# Antibody substitutions against an archaeal rubredoxin-like protein

An asparagine on a β-strand stood at the centre of this site, flanked by aromatic residues on one side and a loop glutamate on the other. The target was an archaeal rubredoxin-like domain-containing protein, and the binder an antibody Fv. All structures and binding effects here were computed, and none was measured.

Target: MPLKIPESMDTCLYFTNRSVGEGQVMAWVYRKPCPQCKKATMGKPVVKGKVKSRATEYVCPVCGYTEQKTEHEESLNLEAQYTCPECGKQGESSAPYKRKKYKGVLSFVVECVHCQALIPVTKKLKKIKYTKKN

Starting binder: VH: QVQLVESGPALVKPTQTLTLTCSFSGFAPDTTRVRLSWIRQPPGKALEWLALINRYGNPQYSSSLKTRLTISKDTSKSQVVLTMTNMDPVDTATYYCARKYYTEDSPLYGFDLWGRGTLVTVSS VL: QPVLTQPPSASGTPGQRVTISCSGSSSNDESPEASWYQQVPGTAPKLLIYGNDQRPSGVPDRFSGSKSATSASLAISGLQSEDEADYYCAAPAFNMLTQIVFGGGTKLTVL

Co-folded model of the target and the binder:
Amino acid sequence: MPLKIPESMDTCLYFTNRSVGEGQVMAWVYRKPCPQCKKATMGKPVVKGKVKSRATEYVCPVCGYTEQKTEHEESLNLEAQYTCPECGKQGESSAPYKRKKYKGVLSFVVECVHCQALIPVTKKLKKIKYTKKN
Amino acid sequence: QVQLVESGPALVKPTQTLTLTCSFSGFAPDTTRVRLSWIRQPPGKALEWLALINRYGNPQYSSSLKTRLTISKDTSKSQVVLTMTNMDPVDTATYYCARKYYTEDSPLYGFDLWGRGTLVTVSS
Amino acid sequence: QPVLTQPPSASGTPGQRVTISCSGSSSNDESPEASWYQQVPGTAPKLLIYGNDQRPSGVPDRFSGSKSATSASLAISGLQSEDEADYYCAAPAFNMLTQIVFGGGTKLTVL
Repeated sequence: MPLKIPESMDTCLYFTNRSVGEGQVMAWVYRKPCPQCKKATMGKPVVKGKVKSRATEYVCPVCGYTEQKTEHEESLNLEAQYTCPECGKQGESSAPYKRKKYKGVLSFVVECVHCQALIPVTKKLKKIKYTKKN
Repeated sequence: QVQLVESGPALVKPTQTLTLTCSFSGFAPDTTRVRLSWIRQPPGKALEWLALINRYGNPQYSSSLKTRLTISKDTSKSQVVLTMTNMDPVDTATYYCARKYYTEDSPLYGFDLWGRGTLVTVSS
Repeated sequence: QPVLTQPPSASGTPGQRVTISCSGSSSNDESPEASWYQQVPGTAPKLLIYGNDQRPSGVPDRFSGSKSATSASLAISGLQSEDEADYYCAAPAFNMLTQIVFGGGTKLTVL
């Protein structure tokens, strides 16, 4: 079943398009429809026009239905389209929307369908001062 | 000394196919790791990315131009070649070859080495 | 048609700090994908900043970069007359796996 690539960031809880080694990964998580009213998607609370990104819950902006952050996020999948950094082939995969340590860095981890290499989508990169070699 | 040199015709007629060659030298120790991109700039206008070829020889193309572009790498000649079909006067630009540098420790480099560019004029 | 938006021009006097914005980012996280280029008229572009905020060797530390969720920024402190040039950002396109996009460019004038 082919993945639907987002047409707008507005439909996504999370979106990234980034390099990974010799490859590239585009990954996203769609916002979940409110299971109670189905009239809106779940999101972080908004207070005085500002999103409370550190809130511990997701809410429906129409009906007020609430889910705890961990419970909500673990119900979601990260979908990815990539050029594999190991084999160079394009593929699509999904993974749980849950970071785990991979080589010491918190990452979403997607498996290449062609060579089974693990493709990390890191939360942050370690700050390393790069110098040009040549 | 590390260098990129673009070569190709200065004048092309509409509908003709443009062939540009980027010759690279001084890429010690492993020229097979070369990742090269073509980027163009119409006179007085912005930079526009065209294509990239990675160290495996896999191409990537600008989505708006992909039906007109072919990029290939000849490591034995230390060259990367771009062809662009069905040239039009709007394609008049300076065409640059640029390196996207990569090591396992520094995958985040931008285009860190550029050729001097070659002007291609498309006119009848 | 992915677009990175830069102001068409910026100006400052010697010694001042100038910032140039680049909006239309391909991520809503801090992924390190933005790069910045200086182009002196009649010459090829030169890399100033990669990975949002990293300077290659030989670029003065008065050049700095940063990125928020949807916008990247180049800052030039201690402005000098030789900084008069065109400046371009580049980043991956939104929702297209392998597309690289340049901004429209900013002409910096040193008064």

Numbering is sequential along each chain. Binder residues are marked heavy or light, and other numbered residues belong to the target.

## 1. Heavy Asp112

The first variant changed heavy aspartate 112 to threonine, at a CDR-H3 position with no steady target contact. Compared with the running best, still the starting design, it produced looser predicted binding. Threonine made no steady contact either, and light Asn28 stopped packing on Phe15, so the cost was probably indirect.

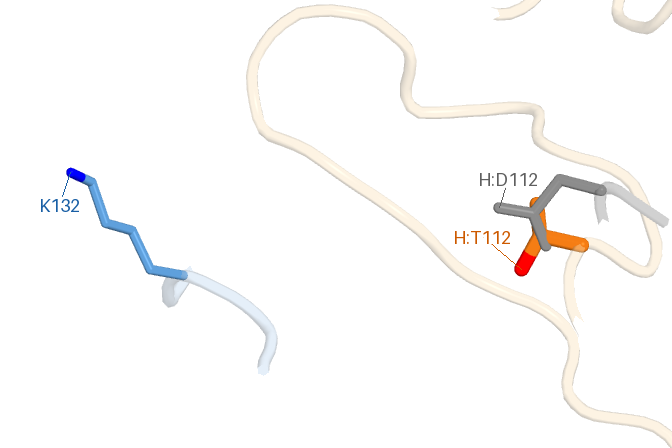
Heavy aspartate 112 to threonine near Lys132, with the old side chain gray, the new orange and the target blue. Only one of the repeated predictions is pictured each time, with dashes for its possible hydrogen bonds; the text follows the consensus of the predictions, so the two can differ.

## 2. Heavy Tyr56 and light Asn95

Heavy tyrosine 56 to asparagine came with light asparagine 95 to glutamate. The tyrosine had packed on Glu22, while the asparagine touched Ile5 and hydrogen-bonded to the Pro6 backbone. With both introduced, predicted affinity fell sharply. No reliable pose emerged, and neither substitution could be blamed alone.

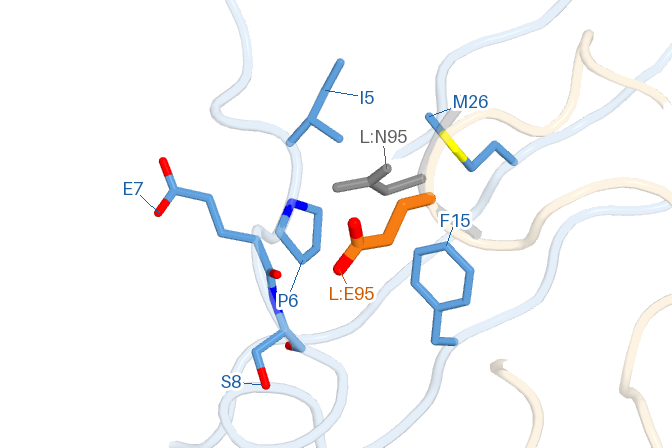
Light asparagine 95 to glutamate, overlaid on the earlier pose near Ile5, Pro6 and Glu7.

## 3. Light Leu97

Light leucine 97 to valine shortened a CDR-L3 side chain lying across Gln24, Val25, Met26, Gln81 and Tyr82. There was reason to expect much weaker binding. The complex could not be placed with confidence, perhaps because the β-branched valine could not span that patch.

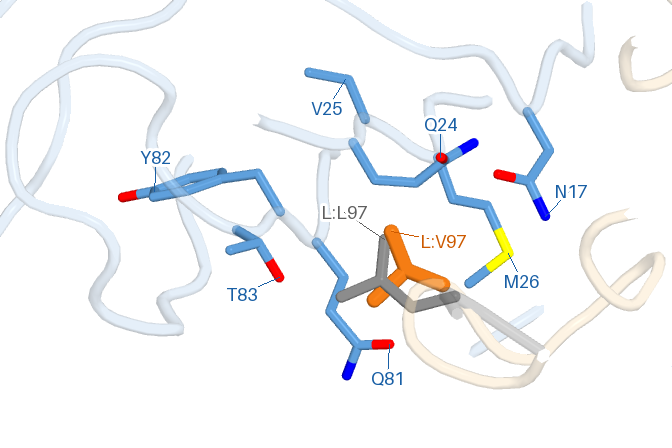
Light leucine 97 to valine beside Gln24, Met26 and Tyr82.

## 4. Light Arg55 and Phe94

Light arginine 55 to lysine accompanied light phenylalanine 94 to methionine. The arginine had no steady contact, whereas the ring packed on Glu7, Ser8, Met9 and Phe15. The target was predicted to be engaged far worse than by the running best, with no dependable pose. Losing the flat ring seemed the likelier cause, though it was not isolated.

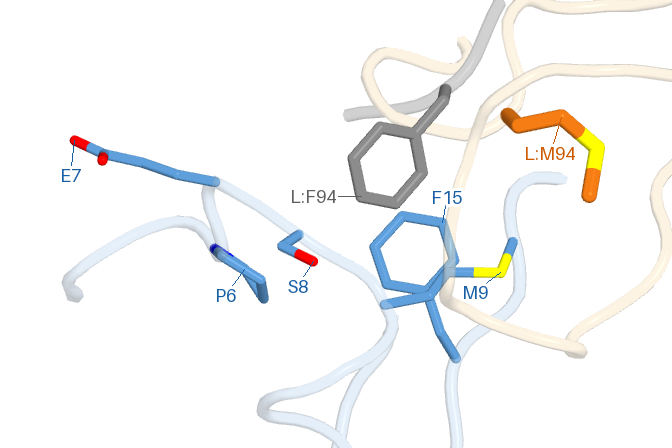
Light phenylalanine 94 to methionine, overlaid on the earlier pose beside Met9 and Phe15.

## 5. Heavy Arg55

Heavy arginine 55 to histidine replaced a CDR-H2 residue that packed on Glu22 and formed a salt bridge with it. Modelled binding stayed level. Histidine kept the packing without the bridge, and heavy Tyr56 gained a hydrogen bond to the Pro85 backbone. This ion pair appeared dispensable.

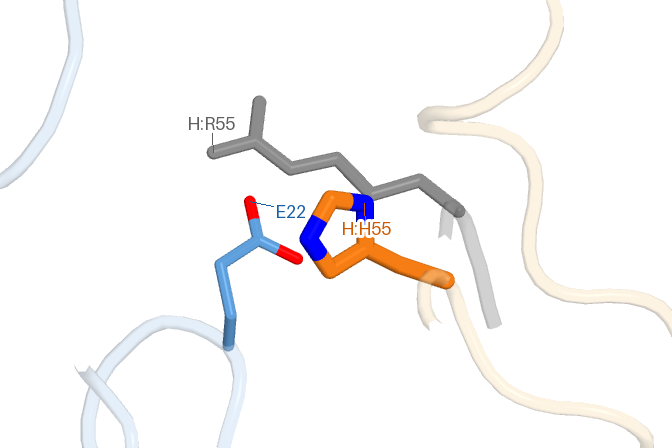
Heavy arginine 55 to histidine beside Glu22.

## 6. Heavy Arg35

Heavy arginine 35 to phenylalanine altered the other salt-bridge partner of Glu22, in CDR-H1. The variant kept its predicted affinity, and the ring still packed on the glutamate. Exposed salt bridges often contribute little, and one arginine may have been enough.

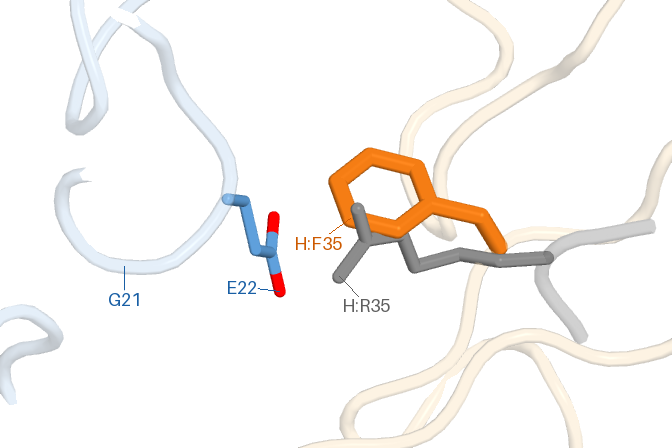
Heavy arginine 35 to phenylalanine beside Gly21 and Glu22.

## 7. Light Pro32

Light proline 32 to leucine changed a CDR-L1 residue with no steady contact. It produced predicted binding equivalent to the running best. The pose shifted, with leucine grazing Leu125 and light Glu33 packing there, but light Asn28 lost its packing on Phe15. Gain and loss may have cancelled.

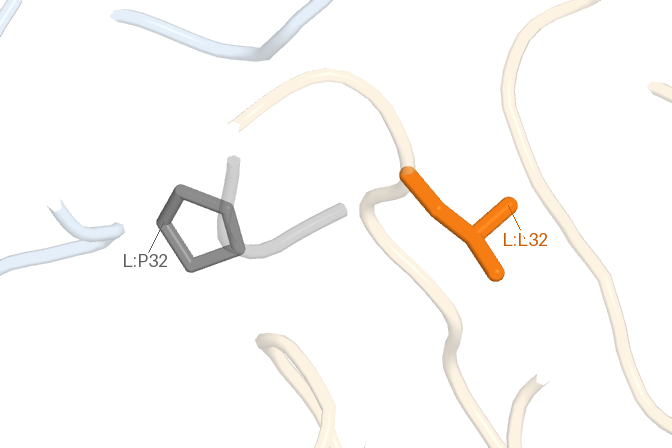
Light proline 32 to leucine, with the old binder overlaid on the new pose and no target residue close enough to draw.

## 8. Heavy Tyr109 and light Asp29

Heavy tyrosine 109 to valine was paired with light aspartate 29 to asparagine. The tyrosine had packed on Tyr130 and bonded to the Thr131 backbone, and the aspartate had packed on and bonded to Tyr14. Computed affinity fell. Valine only brushed Ser19 and asparagine held no steady contact, so either loss could have mattered.

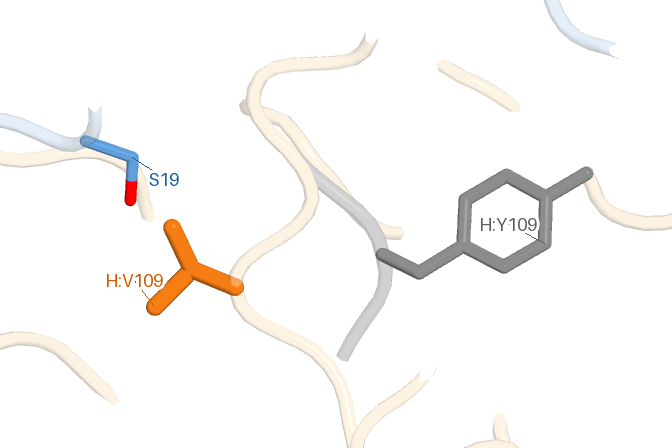
Heavy tyrosine 109 to valine near Ser19, with the old binder overlaid on the new pose.

## 9. Light Ser27 and Phe94

Light serine 27 to arginine replaced a hydrogen-bond partner of Thr16, and light phenylalanine 94 to aspartate replaced the ring against Met9 and Phe15. Binding was expected to be far weaker, and no credible pose formed. A carboxylate would suit that hydrophobic patch poorly, although arginine could also have crowded the strand.

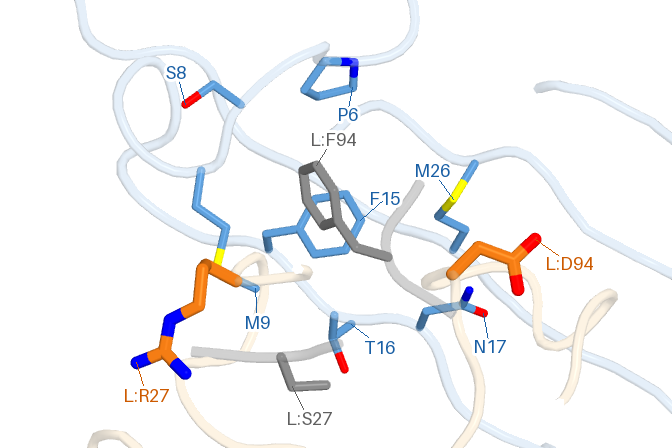
Light phenylalanine 94 to aspartate and serine 27 to arginine, overlaid on the earlier pose near Met9, Phe15 and Thr16.

## 10. Light Asp29 and Glu33

Light aspartate 29 to isoleucine, at the Tyr14 contact, came with light glutamate 33 to tyrosine. The glutamate had packed on Arg18 and hydrogen-bonded to both the side chain and backbone of Ser19. Modelled engagement was much worse than for the running best, and the pose was uncertain. Losing the polar contacts of either carboxylate could have been responsible.

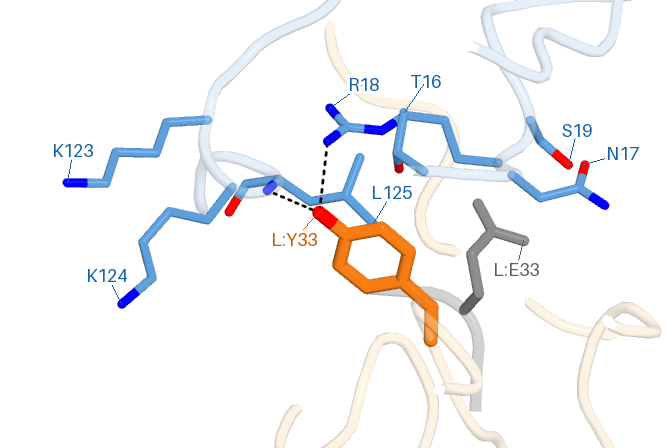
Light glutamate 33 to tyrosine near Arg18, Ser19 and Leu125.

## 11. Light Pro32

Light proline 32 to serine returned to the CDR-L1 position that lacked a steady contact. Predicted binding rose, and this variant became the running best. Serine merely grazed Leu125, but light Ser27 gained a hydrogen bond to the Phe15 backbone and light Ser31 one to Arg18. Since leucine had not helped, removing proline was insufficient; a small polar residue probably let the loop settle along the strand.

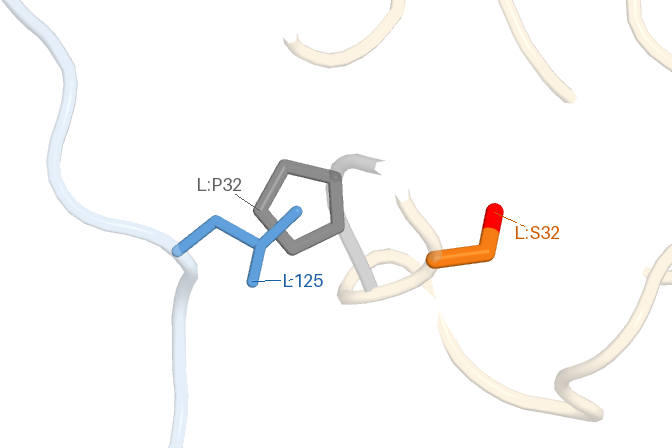
Light proline 32 to serine near Leu125, with the old binder overlaid on the new pose.

## 12. Heavy Thr32 and light Leu97

Heavy threonine 32 to histidine, at a position without steady contact, joined light leucine 97 to tyrosine. The leucine now touched Gln90 as well as its earlier patch. The variant lost much of its predicted affinity and gave no trustworthy pose. Taken with the valine result, this suggested a patch fitted to leucine's shape, although histidine's part was unknown.

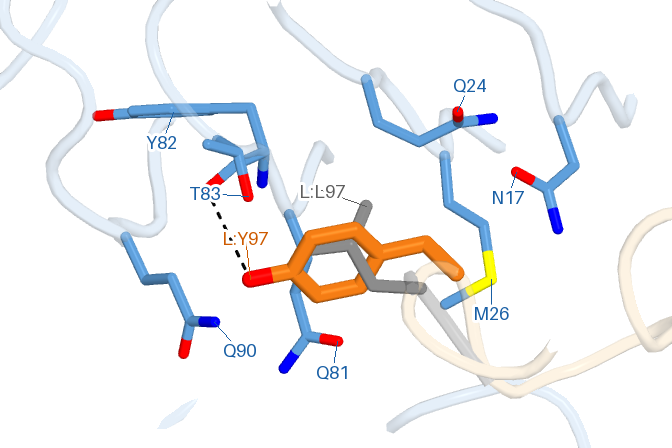
Light leucine 97 to tyrosine among Gln24, Met26, Tyr82 and Gln90.

## 13. Heavy Tyr56 and Tyr109

Heavy tyrosine 56 to phenylalanine and heavy tyrosine 109 to phenylalanine removed two hydroxyls. In the running best, the first tyrosine bonded to the Glu86 backbone and the second had no steady contact. The pair produced equivalent computed binding. Heavy Phe56 packed on Glu86, Cys87 and Gly88, and heavy Phe109 brushed Ser19, so neither hydroxyl seemed essential.

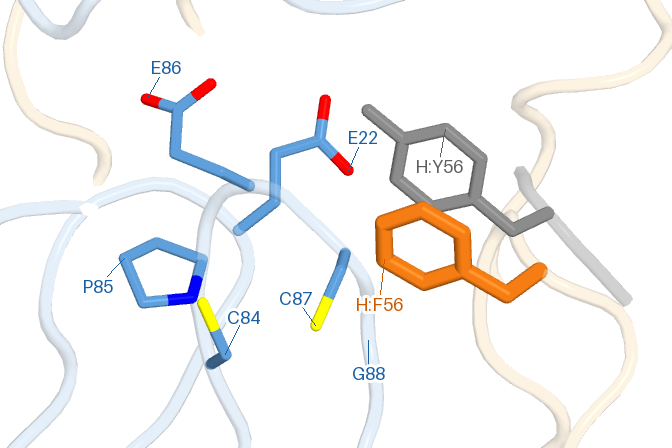
Heavy tyrosine 56 to phenylalanine beside Glu86, Cys87 and Gly88.

## 14. Heavy Pro107 and light Asn28

Heavy proline 107 to leucine came with light asparagine 28 to arginine. The proline had only skimmed Ser19, Gly21 and Ile128, whereas the asparagine packed on Met9, Tyr14 and Phe15 and hydrogen-bonded to the Phe15 backbone. Predicted affinity fell. Leucine remained peripheral and arginine kept only Met9, making the lost strand bonds a plausible, though unisolated, cause.

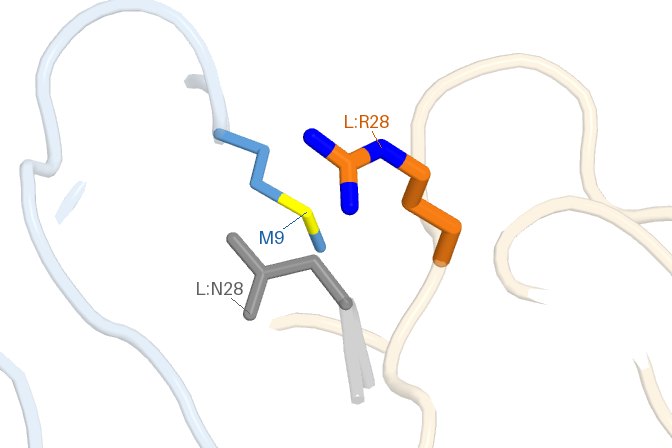
Light asparagine 28 to arginine beside Met9, with the old binder overlaid on the new pose.

## 15. Light Asp29 and Pro92

Light aspartate 29 to asparagine was combined with light proline 92 to tyrosine. The aspartate now barely reached the strand, and the proline packed on Asn17. Binding was expected to be neither stronger nor weaker. Tyrosine packed on Asn17, Arg18 and Gln24 and bonded to Ser19, while asparagine packed on Phe15. Light Asn28 lost its packing and backbone pairing with Phe15, perhaps offsetting those gains.

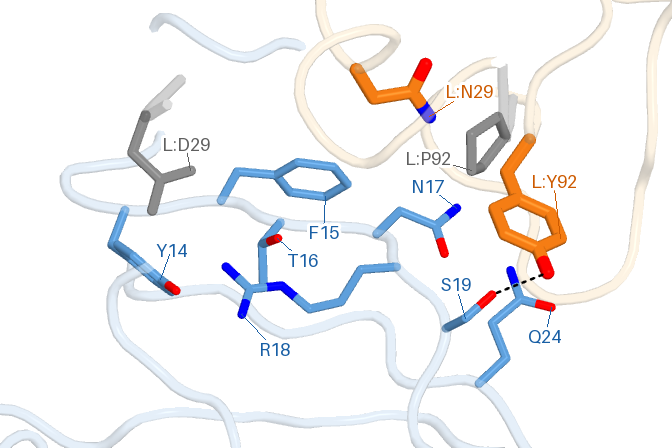
Light proline 92 to tyrosine and aspartate 29 to asparagine along Tyr14 to Ser19.

## 16. Light Ser31 and Met96

Light serine 31 to glycine accompanied light methionine 96 to leucine. The serine had hydrogen-bonded to Arg18, and the methionine's backbone to Asn17. The target was predicted to be engaged better than by the running best, and both substitutions were carried forward. Glycine bonded to Arg18 through its backbone, leucine kept the Asn17 bond, and light Ser27 and Asp29 packed on Thr16 and Tyr14, respectively. Glycine's flexibility may have improved the fit, but neither substitution was tried alone.

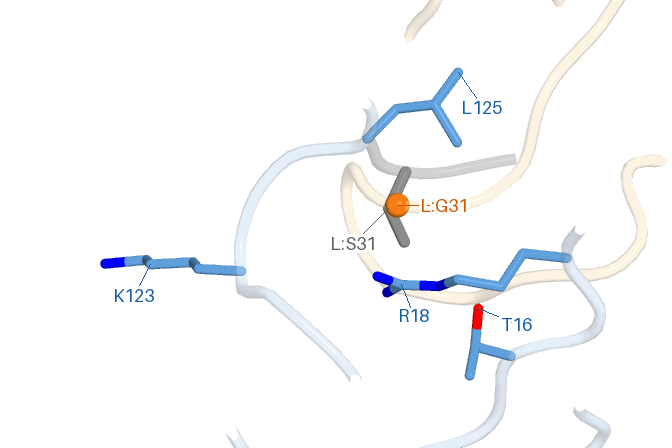
Light serine 31 to glycine near Thr16, Arg18 and Leu125.

## 17. Heavy Arg35

Heavy arginine 35 to glycine removed a side chain that now packed on Glu22 and bonded to its backbone. Modelled binding stayed level, and the running best was retained. Glycine made no steady contact, while heavy Pro107 gained packing on Ser19 and Val20. As with phenylalanine, the arginine seemed replaceable.

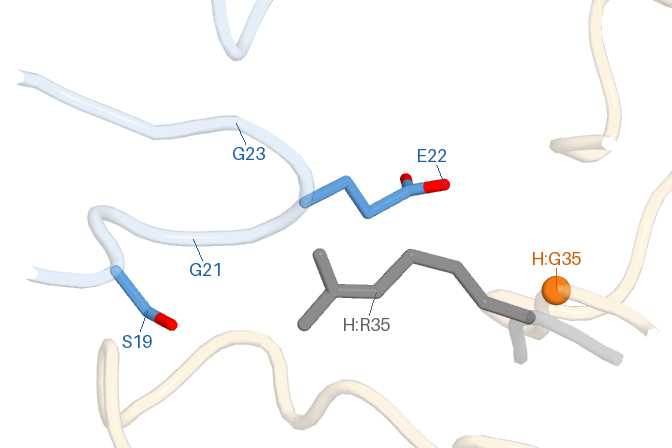
Heavy arginine 35 to glycine near Gly21 and Glu22.

## What the target favored

The best design was variant 16, carrying light proline 32 to serine, serine 31 to glycine and methionine 96 to leucine. It was predicted to bind better than the start, with a moderately confident interface.

Final binder: VH: QVQLVESGPALVKPTQTLTLTCSFSGFAPDTTRVRLSWIRQPPGKALEWLALINRYGNPQYSSSLKTRLTISKDTSKSQVVLTMTNMDPVDTATYYCARKYYTEDSPLYGFDLWGRGTLVTVSS VL: QPVLTQPPSASGTPGQRVTISCSGSSSNDEGSEASWYQQVPGTAPKLLIYGNDQRPSGVPDRFSGSKSATSASLAISGLQSEDEADYYCAAPAFNLLTQIVFGGGTKLTVL

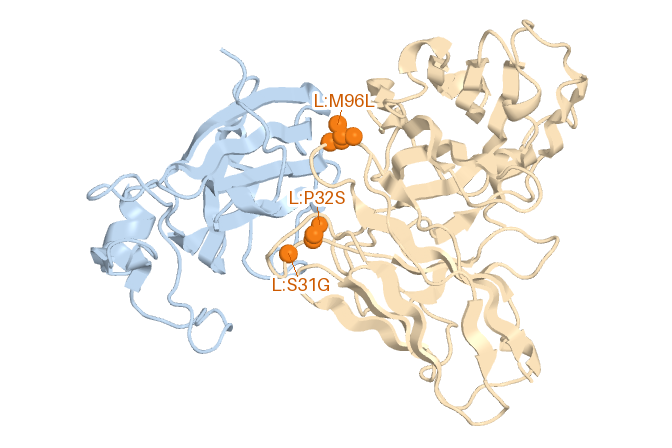
The final complex, with the target pale blue, the binder pale orange and the side chains differing from the start as orange spheres.

The predictions favored a light chain that followed the strand from Tyr14 to Ser19, with light Asn28 bonding to Phe15, the backbones of light Ala93 and Leu96 to Asn17, and light Glu33 to Ser19. Small residues suited light positions 31 and 32. On either side, they favored leucine at light 97 against Met26 and Tyr82, and an aromatic ring at light 94 against Met9 and Phe15, though the evidence for the ring came from paired substitutions.

The heavy chain was more forgiving. Either arginine at Glu22 could be replaced singly, and phenylalanine served at heavy 56 and 109, although heavy Asp112 was worth keeping despite lacking steady contact. The predictions argued against resizing light Leu97 and, less certainly, against placing charge at light 94 or 95, or bulky residues at light 27, 28 or 33.